Changes to an antibody Fv modelled against a DUF4258 domain-containing protein

The target is a DUF4258 domain-containing protein from Candidatus Hakubella thermalkaliphila.

Target sequence: MEEKVEFTKYVQLQMQEREINHEAVLDTLKSPGQILSGKKERKIAQKKLDRGGQKGLLRVIFEEGACAKVVITVYWTSKIEKYWR

Starting Fv, numbered sequentially along each chain: VH: EVQLQESGPSLVKPSQTLSLTCSVTGDSVTSGYRSWIRKFPGNKLEYMGYIDDKGETLYHPSLKSRISITRDTSKNQYYLQLNSVTTEDTATYYCASRRYGVWGAGTTVTVSS VL: DIVLTQSPATLSVTPGDSVSLSCRASQSISNALHWYQQKSHESPRLLIKYANTLMSGIPSRFSGSGSGTDFTLSINSVETEDFGMYFCQQSYNGLRTFGGGTKLEIK

Backbone model:
């Protein structure tokens, strides 16, 4: 049984505004390049992902629930060296 | 209600810099991605690039060497600069929100001697 | 780059006809395809987002379908106000690109 991933309405709107598709987020959670600790109880799954011919990093901030990962926010950045460990 | 309005010159000489302003009302310029799009004679549209809510930019590869998109949060505006223009840059320029198709009315810029 | 190919380039019809406009992507873009209408002297207007979601205020005679690489905008019973340019636009994992457009004109 695959672990469930939850997206709130707020996050779905944010993903539409940032034009980040669900497949990219799910892939990053399933096969991250790195997982880092975030603030509070959050984790950050991040993966290198080119966008419009530009190298960058998809960052997925999430919380682990009992039965699901809950996506808190997602964004793409060209600043790989700032975040890549 | 979000509104976008382009302003700037309608005529620019070759080799000069095209500078356009987008004034945003009804929303903060930082509350989403802000885009520049142009429409060439012949009805072809080109997405030029955007500035995101964090101030990072993404540009069309063919323009990357001569385009700059910036913003001023105190004026609630964002800007396009396109360096070294040629007659091939003649187009109608639009500012737009990437979210759900909010576009300005467009401003036609002619690049001519 | 993801290339969007729209066909036909021009579609001449009589009001009351039903029509379909095609947009084909050079690679799969899932459902990240949007349709715009642009009438003369107006800015583009978003009709349909994410392949098949009709925007508020758009007449129900407009509909969208497709996923992956093949997408269709359908207009059931064209009205005189529908003539103009139609563009598809993709937003899959990167910089947006537009199709070349289809001109819908009166026969």
């Amino acid at each position: 049984m695959e672990e469930k991933v939850e997206f709130t309405k707020y996050v779905q709107l944010q993903m539409q505004e940032r034009e980040i598709n669900h497949e990219a987020v799910l892939d990053t959670l399933k096969s991250p390049g790195q997982i880092l600790s975030g603030k509070k109880e959050r984790k950050i799954a991040q993966k290198k992902l080119d966008r419009g011919g530009q190298k960058g990093l998809l960052r997925v901030i999430f919380e682990e629930g009992a039965c699901a990962k809950v996506v808190i926010t997602v964004y793409w950045t060209s600043k790989i060296e700032k975040y890549w460990r | 209600e979000v509104q976008l309005q382009e302003s700037g010159p309608s005529l620019v000489k070759p080799s000069q810099t095209l500078s356009l302003t987008c004034s945003v009302t009804g929303d903060s310029v930082t509350s989403g991605y802000r885009s520049w799009i142009r429409k060439f004679p012949g009805n072809k549209l080109e997405y030029m690039g955007y500035i995101d809510d964090k101030g990072e930019t993404l540009y069309h590869p063919s323009l990357k060497s001569r385009i700059s998109i910036t913003r001023d949060t105190s004026k609630n505006q964002y800007y396009l600069q396109l360096n070294s223009v040629t007659t091939e840059d003649t187009a109608t320029y639009y500012c737009a929100s990437r979210r759900y198709g909010v576009w300005g009315a467009g401003t036609t810029v002619t690049v001519s001697s | 780059d993801i290339v969007l190919t729209q066909s036909p380039a021009t579609l001449s019809v009589t009001p009351g006809d039903s029509v379909s406009l095609s947009c084909r992507a050079s690679q799969s873009i899932s459902n990240a395809l949007h349709w715009y209408q642009q009438k003369s002297h107006e800015s583009p207007r978003l009709l349909i987002k994410y392949a098949n979601t009709l925007m508020s205020g758009i007449p129900s005679r407009f509909s969208g379908s497709g996923s992956g690489t093949d997408f269709t905008l359908s207009i059931n019973s064209v009205e005189t106000e529908d003539f103009g340019m139609y563009f598809c636009q993709q937003s899959y994992n990167g910089l947006r690109t537009f199709g070349g457009g289809t001109k819908l004109e009166i026969k």

All structures here are computed, and every statement about binding rests on a prediction for the interface rather than a measurement.

Mutant 1 introduces VH G32I and VH D53E into the starting design, and predicted binding is improved. In CDR-H2, Glu53 keeps the salt bridge that Asp53 makes with target Arg18, now on a longer side chain. In CDR-H1, Gly32 only grazes target Glu17, and Ile32 finds no lasting contact. Elsewhere, VH Arg98 gains a hydrogen bond to the backbone of target Gln16, and VH Lys54 leaves target Tyr75. Glutamate may reach the arginine more comfortably, but the two changes cannot be credited separately. This mutant becomes the template, the best design so far, on which further changes are made.

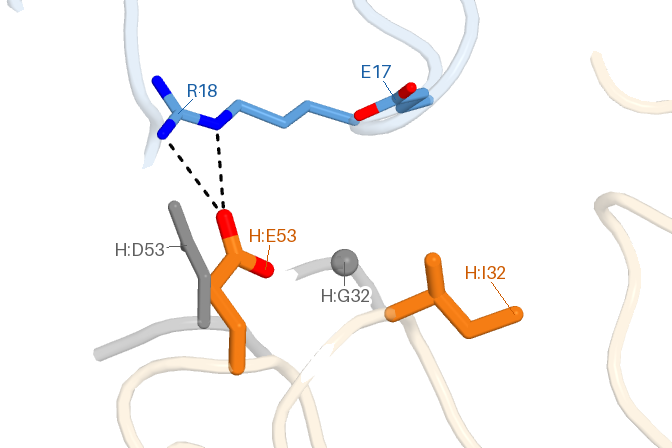
VH D53E and G32I with target Glu17 and Arg18; in the close-ups, old side chains are gray, new ones orange and target residues blue. In every panel, a dashed line is a polar contact in that particular model; a bond that most other predictions lack is treated as absent in the text.

Mutant 2, VH R98N in CDR-H3, gives a predicted gain. Arg98 lies against target Glu17 and Glu19, forms a salt bridge with Glu19, and hydrogen-bonds to the backbone of target Gln16 and Glu17. Asn98 retains the bond to the Glu17 backbone and holds Glu19 by a hydrogen bond instead, while VH Leu58 comes to rest against target Gln54. Because VL Arg96 already pairs with Glu19, a second arginine may be unnecessary, and a compact neutral amide may fit better. Asn98 joins the template.

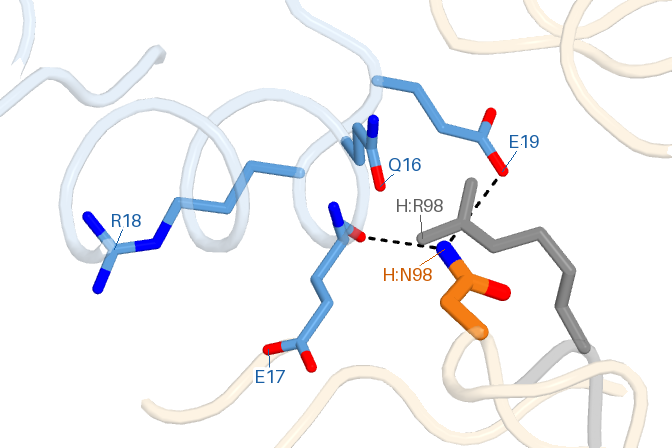
VH R98N with target Gln16, Glu17, Arg18 and Glu19.

In mutant 3, VH K54L in CDR-H2, predicted binding is sharply reduced. Lys54 is back against target Tyr75 in the current template, and Leu54 touches the same ring. The difference appears in the other chain, where the backbone of VL Asn93 loses its hydrogen bond to target Arg51. The local contacts do not explain so large a loss, but added hydrophobicity evidently does not help here. Lys54 stays.

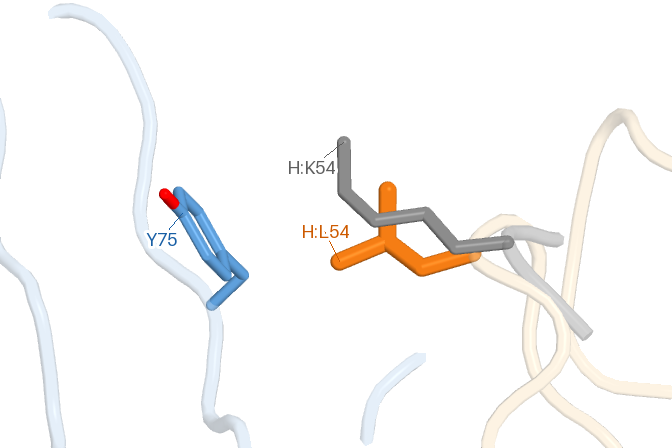
VH K54L with target Tyr75.

Mutant 4 combines VH E53S with VH N98D, and the predicted loss is large. The Fv can no longer be placed reliably on the target, so only the old contacts offer an explanation. Serine cannot reproduce the salt bridge from Glu53 to target Arg18. Aspartate puts a negative charge where Asn98 bonds to target Glu19 and the Glu17 backbone, probably turning attraction into repulsion. Either could be responsible, and neither is kept.

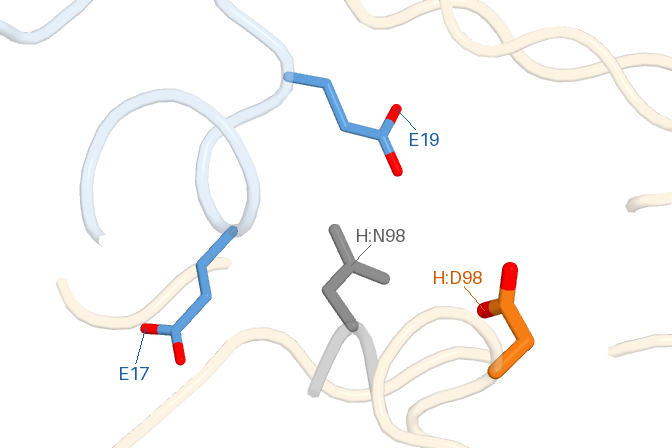
VH N98D, laid onto the template's pose, with target Glu17 and Glu19.

Mutant 5 carries VH Y33V and VL S91G. Predicted binding falls steeply, and the model settles on no dependable arrangement of the complex. In the template, Tyr33 of CDR-H1 rests against target Arg18, and Ser91 of CDR-L3 against target Glu19. Valine lacks the broad ring that suits an arginine side chain, and glycine removes a side chain while making its loop more flexible. Both plausibly loosen the fit, and the template is retained.

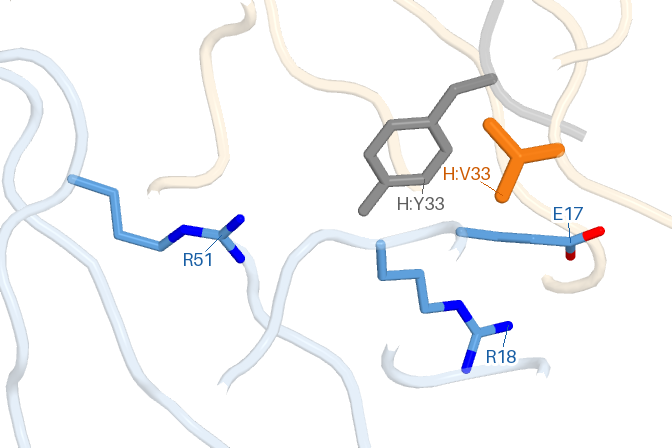
VH Y33V with target Glu17, Arg18 and Arg51.

For mutant 6, VH Y33I with VL N93D, the result is a large predicted loss. The binding geometry is too uncertain to assign new contacts. Isoleucine is larger than valine but still offers target Arg18 no aromatic face. Asn93, in CDR-L3, bonds to target Arg51 through its backbone, which aspartate could also do in principle, although its charge may be unwelcome near target Glu19. Both changes are discarded.

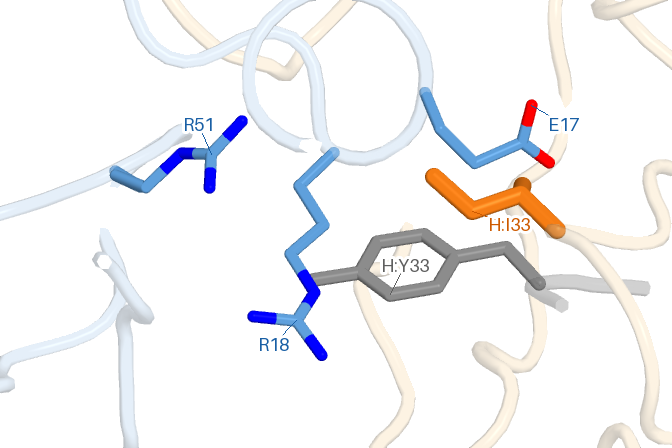
VH Y33I with target Glu17, Arg18 and Arg51.

Mutant 7 makes three changes, VH R99K, VL Y92W and VL R96Y, and predicted binding is greatly reduced. No trustworthy complex emerges. In the template, Arg99 of CDR-H3 forms a salt bridge with target Glu17. In CDR-L3, Arg96 does the same with target Glu19, and Tyr92 lies against target Asn21 and bonds to it through its backbone. Lysine preserves a charge and tryptophan an aromatic surface, so removing the charge at VL 96 is the most obvious suspect, though it is not tested alone. The template stands.

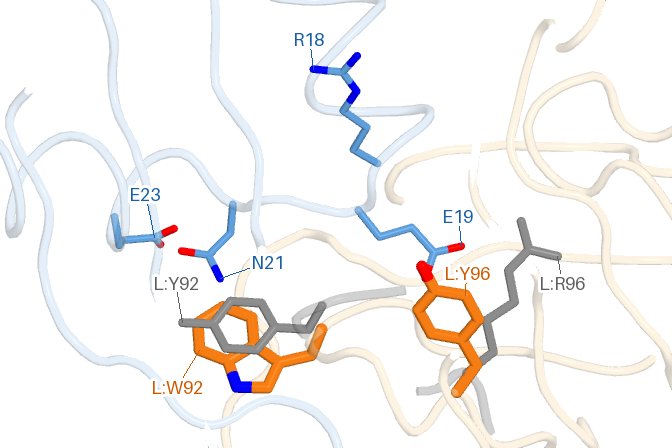
VL Y92W and R96Y, laid onto the template's pose, with target Arg18, Glu19, Asn21 and Glu23.

Mutant 8 is VL N93H, which brings a large predicted loss and leaves the docking uncertain. Since the bond from Asn93 to target Arg51 uses the binder's backbone, the side chain might seem free to vary, yet this change alone is enough to upset the model. The bulkier ring may crowd its neighbours or alter the shape of CDR-L3. Asn93 is kept.

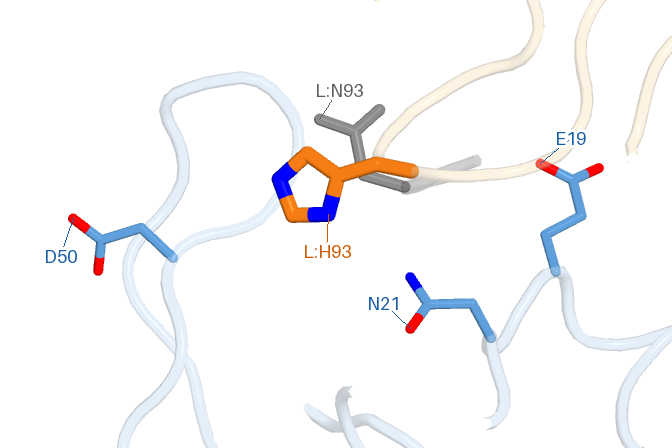
VL N93H with target Glu19, Asn21 and Asp50.

With VH I32G, VH D52T and VH N98Q together in mutant 9, predicted binding is reduced. Position 32 only brushes target Glu17 with either residue, and position 52 has no stable contact before or after. Gln98, however, fails to make the hydrogen bonds of Asn98 to target Glu19 and the Glu17 backbone, suggesting that the longer side chain misplaces the amide. The backbone of VH Tyr33 gains a bond to Glu17, but VH Glu53 moves close to that same negative residue. VH Leu58 also loses target Gln54, and VL Asn93 its bond to target Arg51. None of the changes is carried forward.

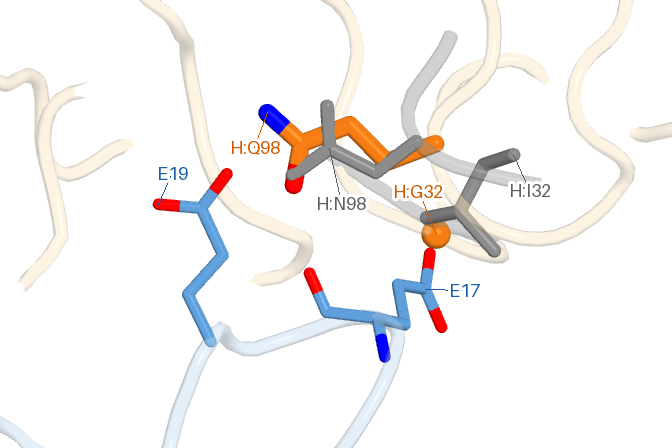
VH N98Q and I32G with target Glu17 and Glu19.

Mutant 10 comprises VH I32D, VH Y100R and VL S30Y. Predicted binding drops heavily, and the Fv's position becomes unreliable. Tyr100 in CDR-H3 and Ser30 in CDR-L1 have no persistent target contact, and Ile32 merely skims target Glu17, so lost contacts cannot account for the result. Asp32 could be repelled by Glu17, or the other changes could disturb their loops. The template remains as it was.

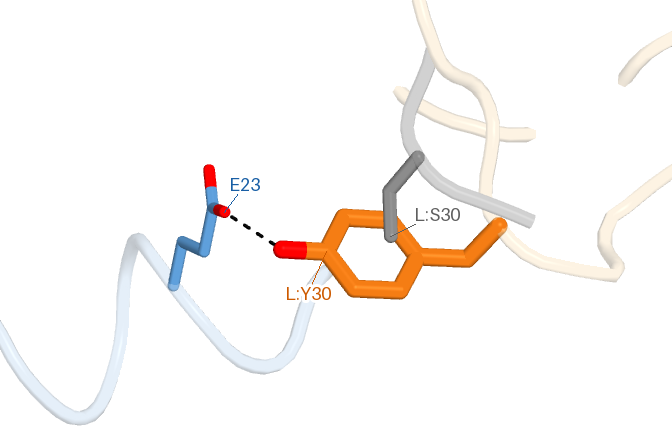
VL S30Y with target Glu23.

Mutant 11 pairs VH E53S with VL N93D, giving a severe predicted loss with no well-defined complex. Ser53 removes the charge that pairs with target Arg18, and Asp93 alters the residue whose backbone bonds to target Arg51. Each has already appeared in a large loss with a different partner, which casts suspicion on both without isolating either. Neither is adopted.

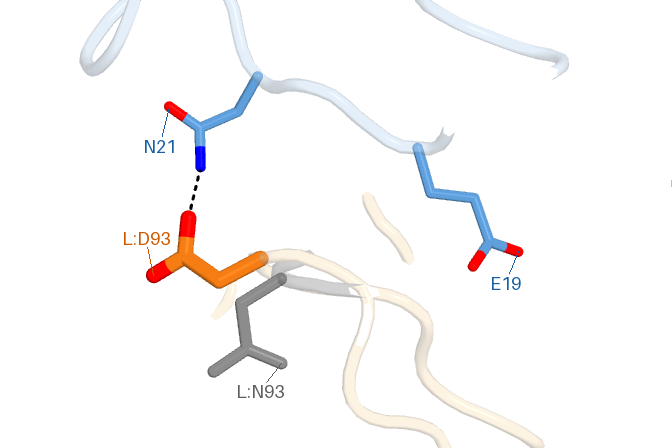
VL N93D with target Glu19 and Asn21.

In mutant 12, VH Y33V and VL L95I, predicted binding is far lower, and the model cannot place the Fv with confidence. Leu95 in CDR-L3 sits against target Gly52, where the lack of a side chain permits a close approach and the branching of isoleucine might matter. The removal of the Tyr33 ring from target Arg18 is shared with mutants 5 and 6 and is the simpler interpretation. The template is unaltered.

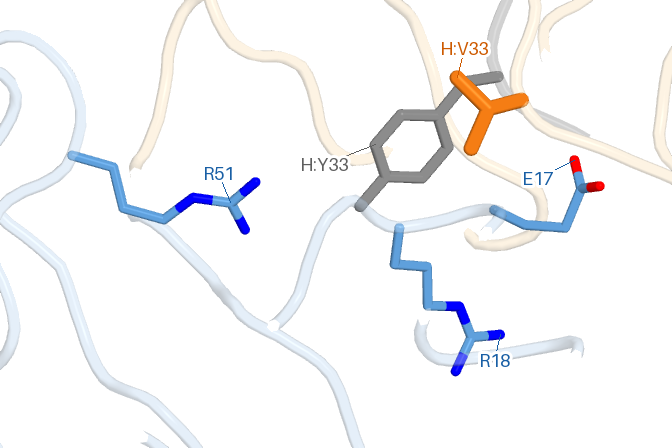
VH Y33V with target Glu17, Arg18 and Arg51.

Mutant 13, VH L58M in CDR-H2, shows a predicted loss. Methionine touches the same target residues as leucine: Arg51, Gln54 and Trp76. Meanwhile, the backbone of VL Asn93 exchanges its bond to target Arg51 for one to the backbone of target Gly52. The more compact, less flexible leucine may be better at holding Arg51 in position for the VL loop. Leu58 stays.

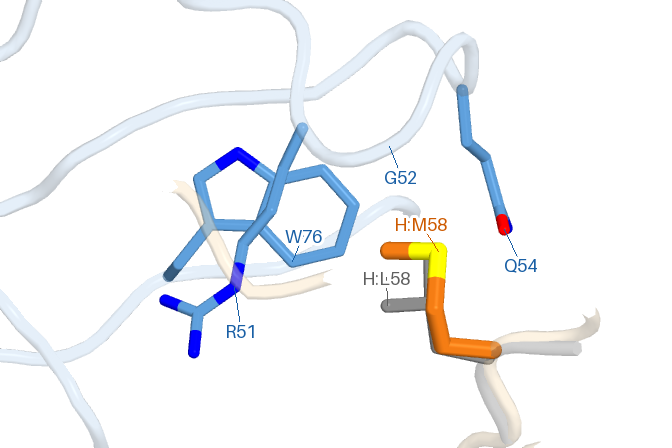
VH L58M with target Arg51, Gly52, Gln54 and Trp76.

Mutant 14 introduces VH S31N and VH R34W, and predicted binding is improved. Neither CDR-H1 position makes steady contact with the target before or after, but the residues between them engage more closely. Ile32 now lies against target Glu17 and Arg18, and Tyr33 gains a hydrogen bond to the Arg18 backbone, although VH Asn98 loses its bond to the Glu17 backbone. The effect is presumably indirect, perhaps through the way the loop is supported, and cannot be assigned to one change. Both enter the template.

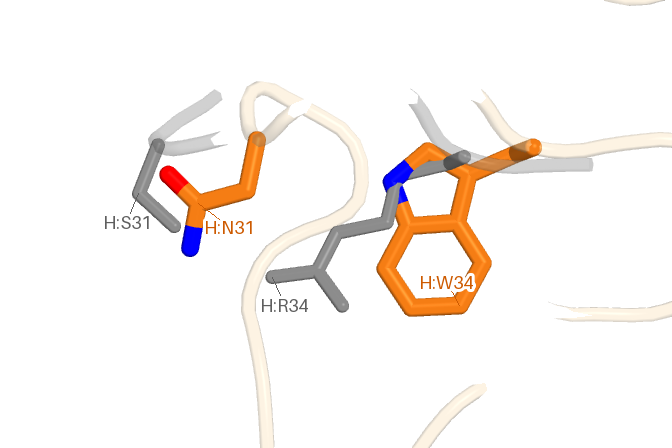
VH S31N and R34W, with no target residue near enough to be drawn.

Mutant 15 is VH Y33E, and predicted binding is strongly reduced, with no credible placement of the Fv. In this template, Tyr33 rests against target Arg18 and Glu19 and hydrogen-bonds to target Arg51 and the Arg18 backbone. Glutamate might seem a good partner for the arginines, but it gives up the ring and brings negative charge near Glu19. As the only change, it shows directly that the prediction is sensitive to this position. Tyr33 is retained.

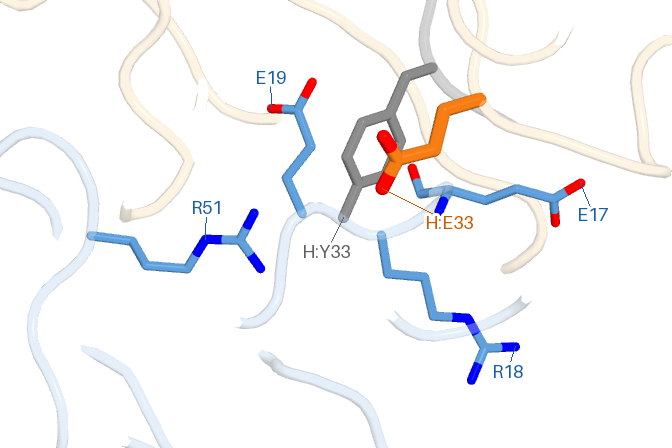
VH Y33E with target Glu17, Arg18, Glu19 and Arg51.

Mutant 16 combines VH Y33F, VH R99E and VL R96Y, for a large predicted loss. The modelled complex is too doubtful to show new contacts. Phe33 keeps the ring but lacks the hydroxyl, Glu99 sets a like charge against target Glu17, and Tyr96 cannot form the salt bridge to target Glu19. Losing both arginines could suffice, so the mutant says little about the hydroxyl itself. All three changes are dropped.

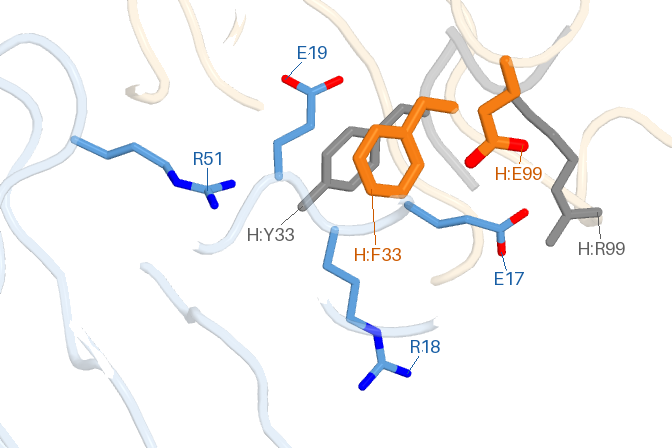
VH Y33F and R99E, laid onto the template's pose, with target Glu17, Arg18, Glu19 and Arg51.

Mutant 17 carries VH I32G, VH Y59H and VL T53E, and yields a predicted gain. Gly32 gives up the contacts of Ile32 with target Glu17 and Arg18, keeping only a glancing approach to Glu17. His59 in CDR-H2 preserves the backbone bond of Tyr59 to target Gln54, and position 53 in CDR-L2 stays out of steady contact. VH Tyr33 loses its hydrogen bonds to target Arg51 and the Arg18 backbone, along with its contact with target Glu19. The contacts therefore do not explain the gain, but they suggest that Ile32 and these additional Tyr33 interactions are dispensable. This mutant becomes the template.

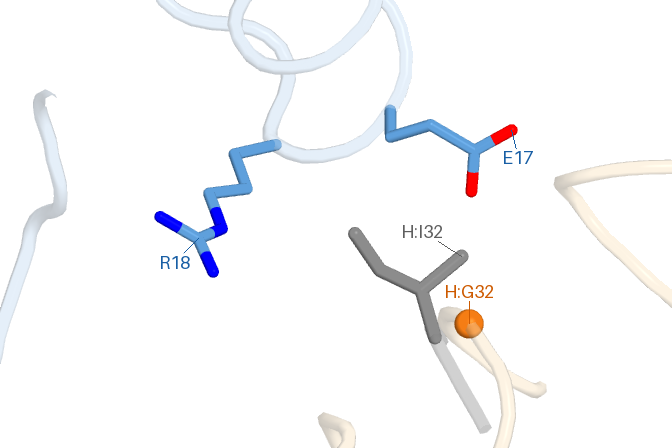
VH I32G with target Glu17 and Arg18.

In mutant 18, VL S91N and VL G94N in CDR-L3, predicted binding is much reduced. The Fv shifts on the target. Ser91 rests against target Glu19, whereas Asn91 only skims target Gln16 and Asn21, and Asn94 loses the faint contact of Gly94 with target Glu19 and Arg51. VL Tyr92 loses a hydrogen bond to Asn21, and VL Asn93 its bond to Arg51. New contacts from VH Tyr33 and Asn98 to target Glu17 do not compensate. One or both larger side chains probably prevent the loop from seating closely, and neither is kept.

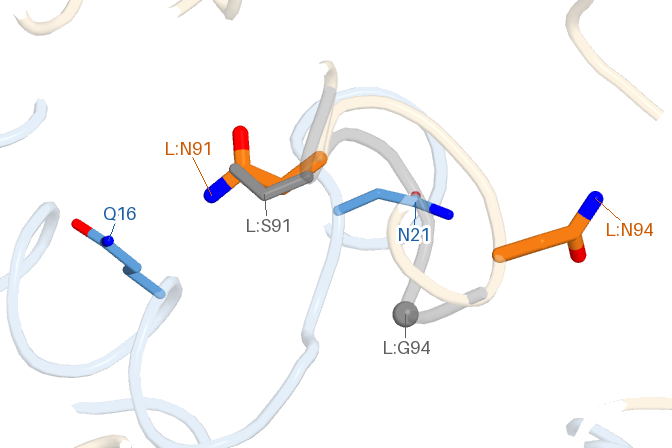
VL S91N and G94N, with the template laid onto the new pose, beside target Gln16 and Asn21.

The best design overall is mutant 17, with a confidently modelled interface and predicted binding far above that of the starting design. It carries VH S31N, R34W, D53E, Y59H and R98N, and VL T53E; VH position 32 has returned to glycine.

Final Fv: VH: EVQLQESGPSLVKPSQTLSLTCSVTGDSVTNGYWSWIRKFPGNKLEYMGYIDEKGETLHHPSLKSRISITRDTSKNQYYLQLNSVTTEDTATYYCASNRYGVWGAGTTVTVSS VL: DIVLTQSPATLSVTPGDSVSLSCRASQSISNALHWYQQKSHESPRLLIKYANELMSGIPSRFSGSGSGTDFTLSINSVETEDFGMYFCQQSYNGLRTFGGGTKLEIK

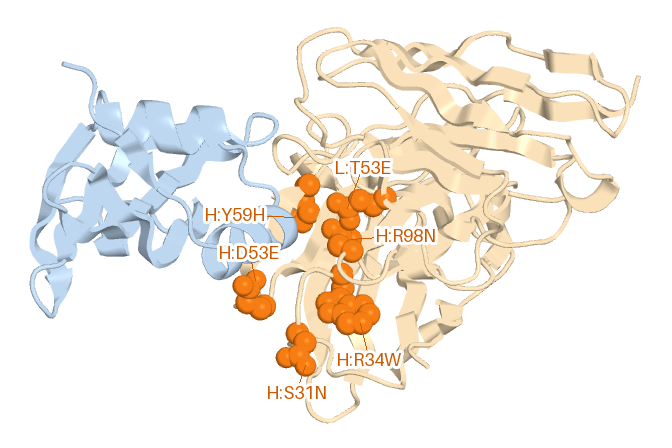
The whole final complex, with the target pale blue, the binder pale orange and side chains that differ from the start as orange spheres.

The predictions favor a binder that matches the alternating charges of target Glu17, Arg18 and Glu19. This means arginine at VH 99 for Glu17, glutamate at VH 53 and a tyrosine ring at VH 33 for Arg18, and arginine at VL 96 with a short neutral amide at VH 98 for Glu19. Among these positions, only VH 33 and 98 are tested by single changes.

Around target Arg51, Gly52 and Gln54, the models favor leucine at VH 58 and an undisturbed CDR-L3, with small residues at VL 91 and 94, asparagine at VL 93 and leucine at VL 95. Loss of the bond from the VL Asn93 backbone to Arg51 repeatedly accompanies weaker predicted binding. At the edges, VL Tyr92 meets target Asn21 and Glu23, and VH Glu56 meets target Thr77, Ser78 and Lys79, though the latter is never varied. The predictions disfavor removing the VH 33 ring or the salt-bridging charges, placing acids near target Glu17 or Glu19, enlarging CDR-L3 side chains, and replacing VH Lys54 with leucine.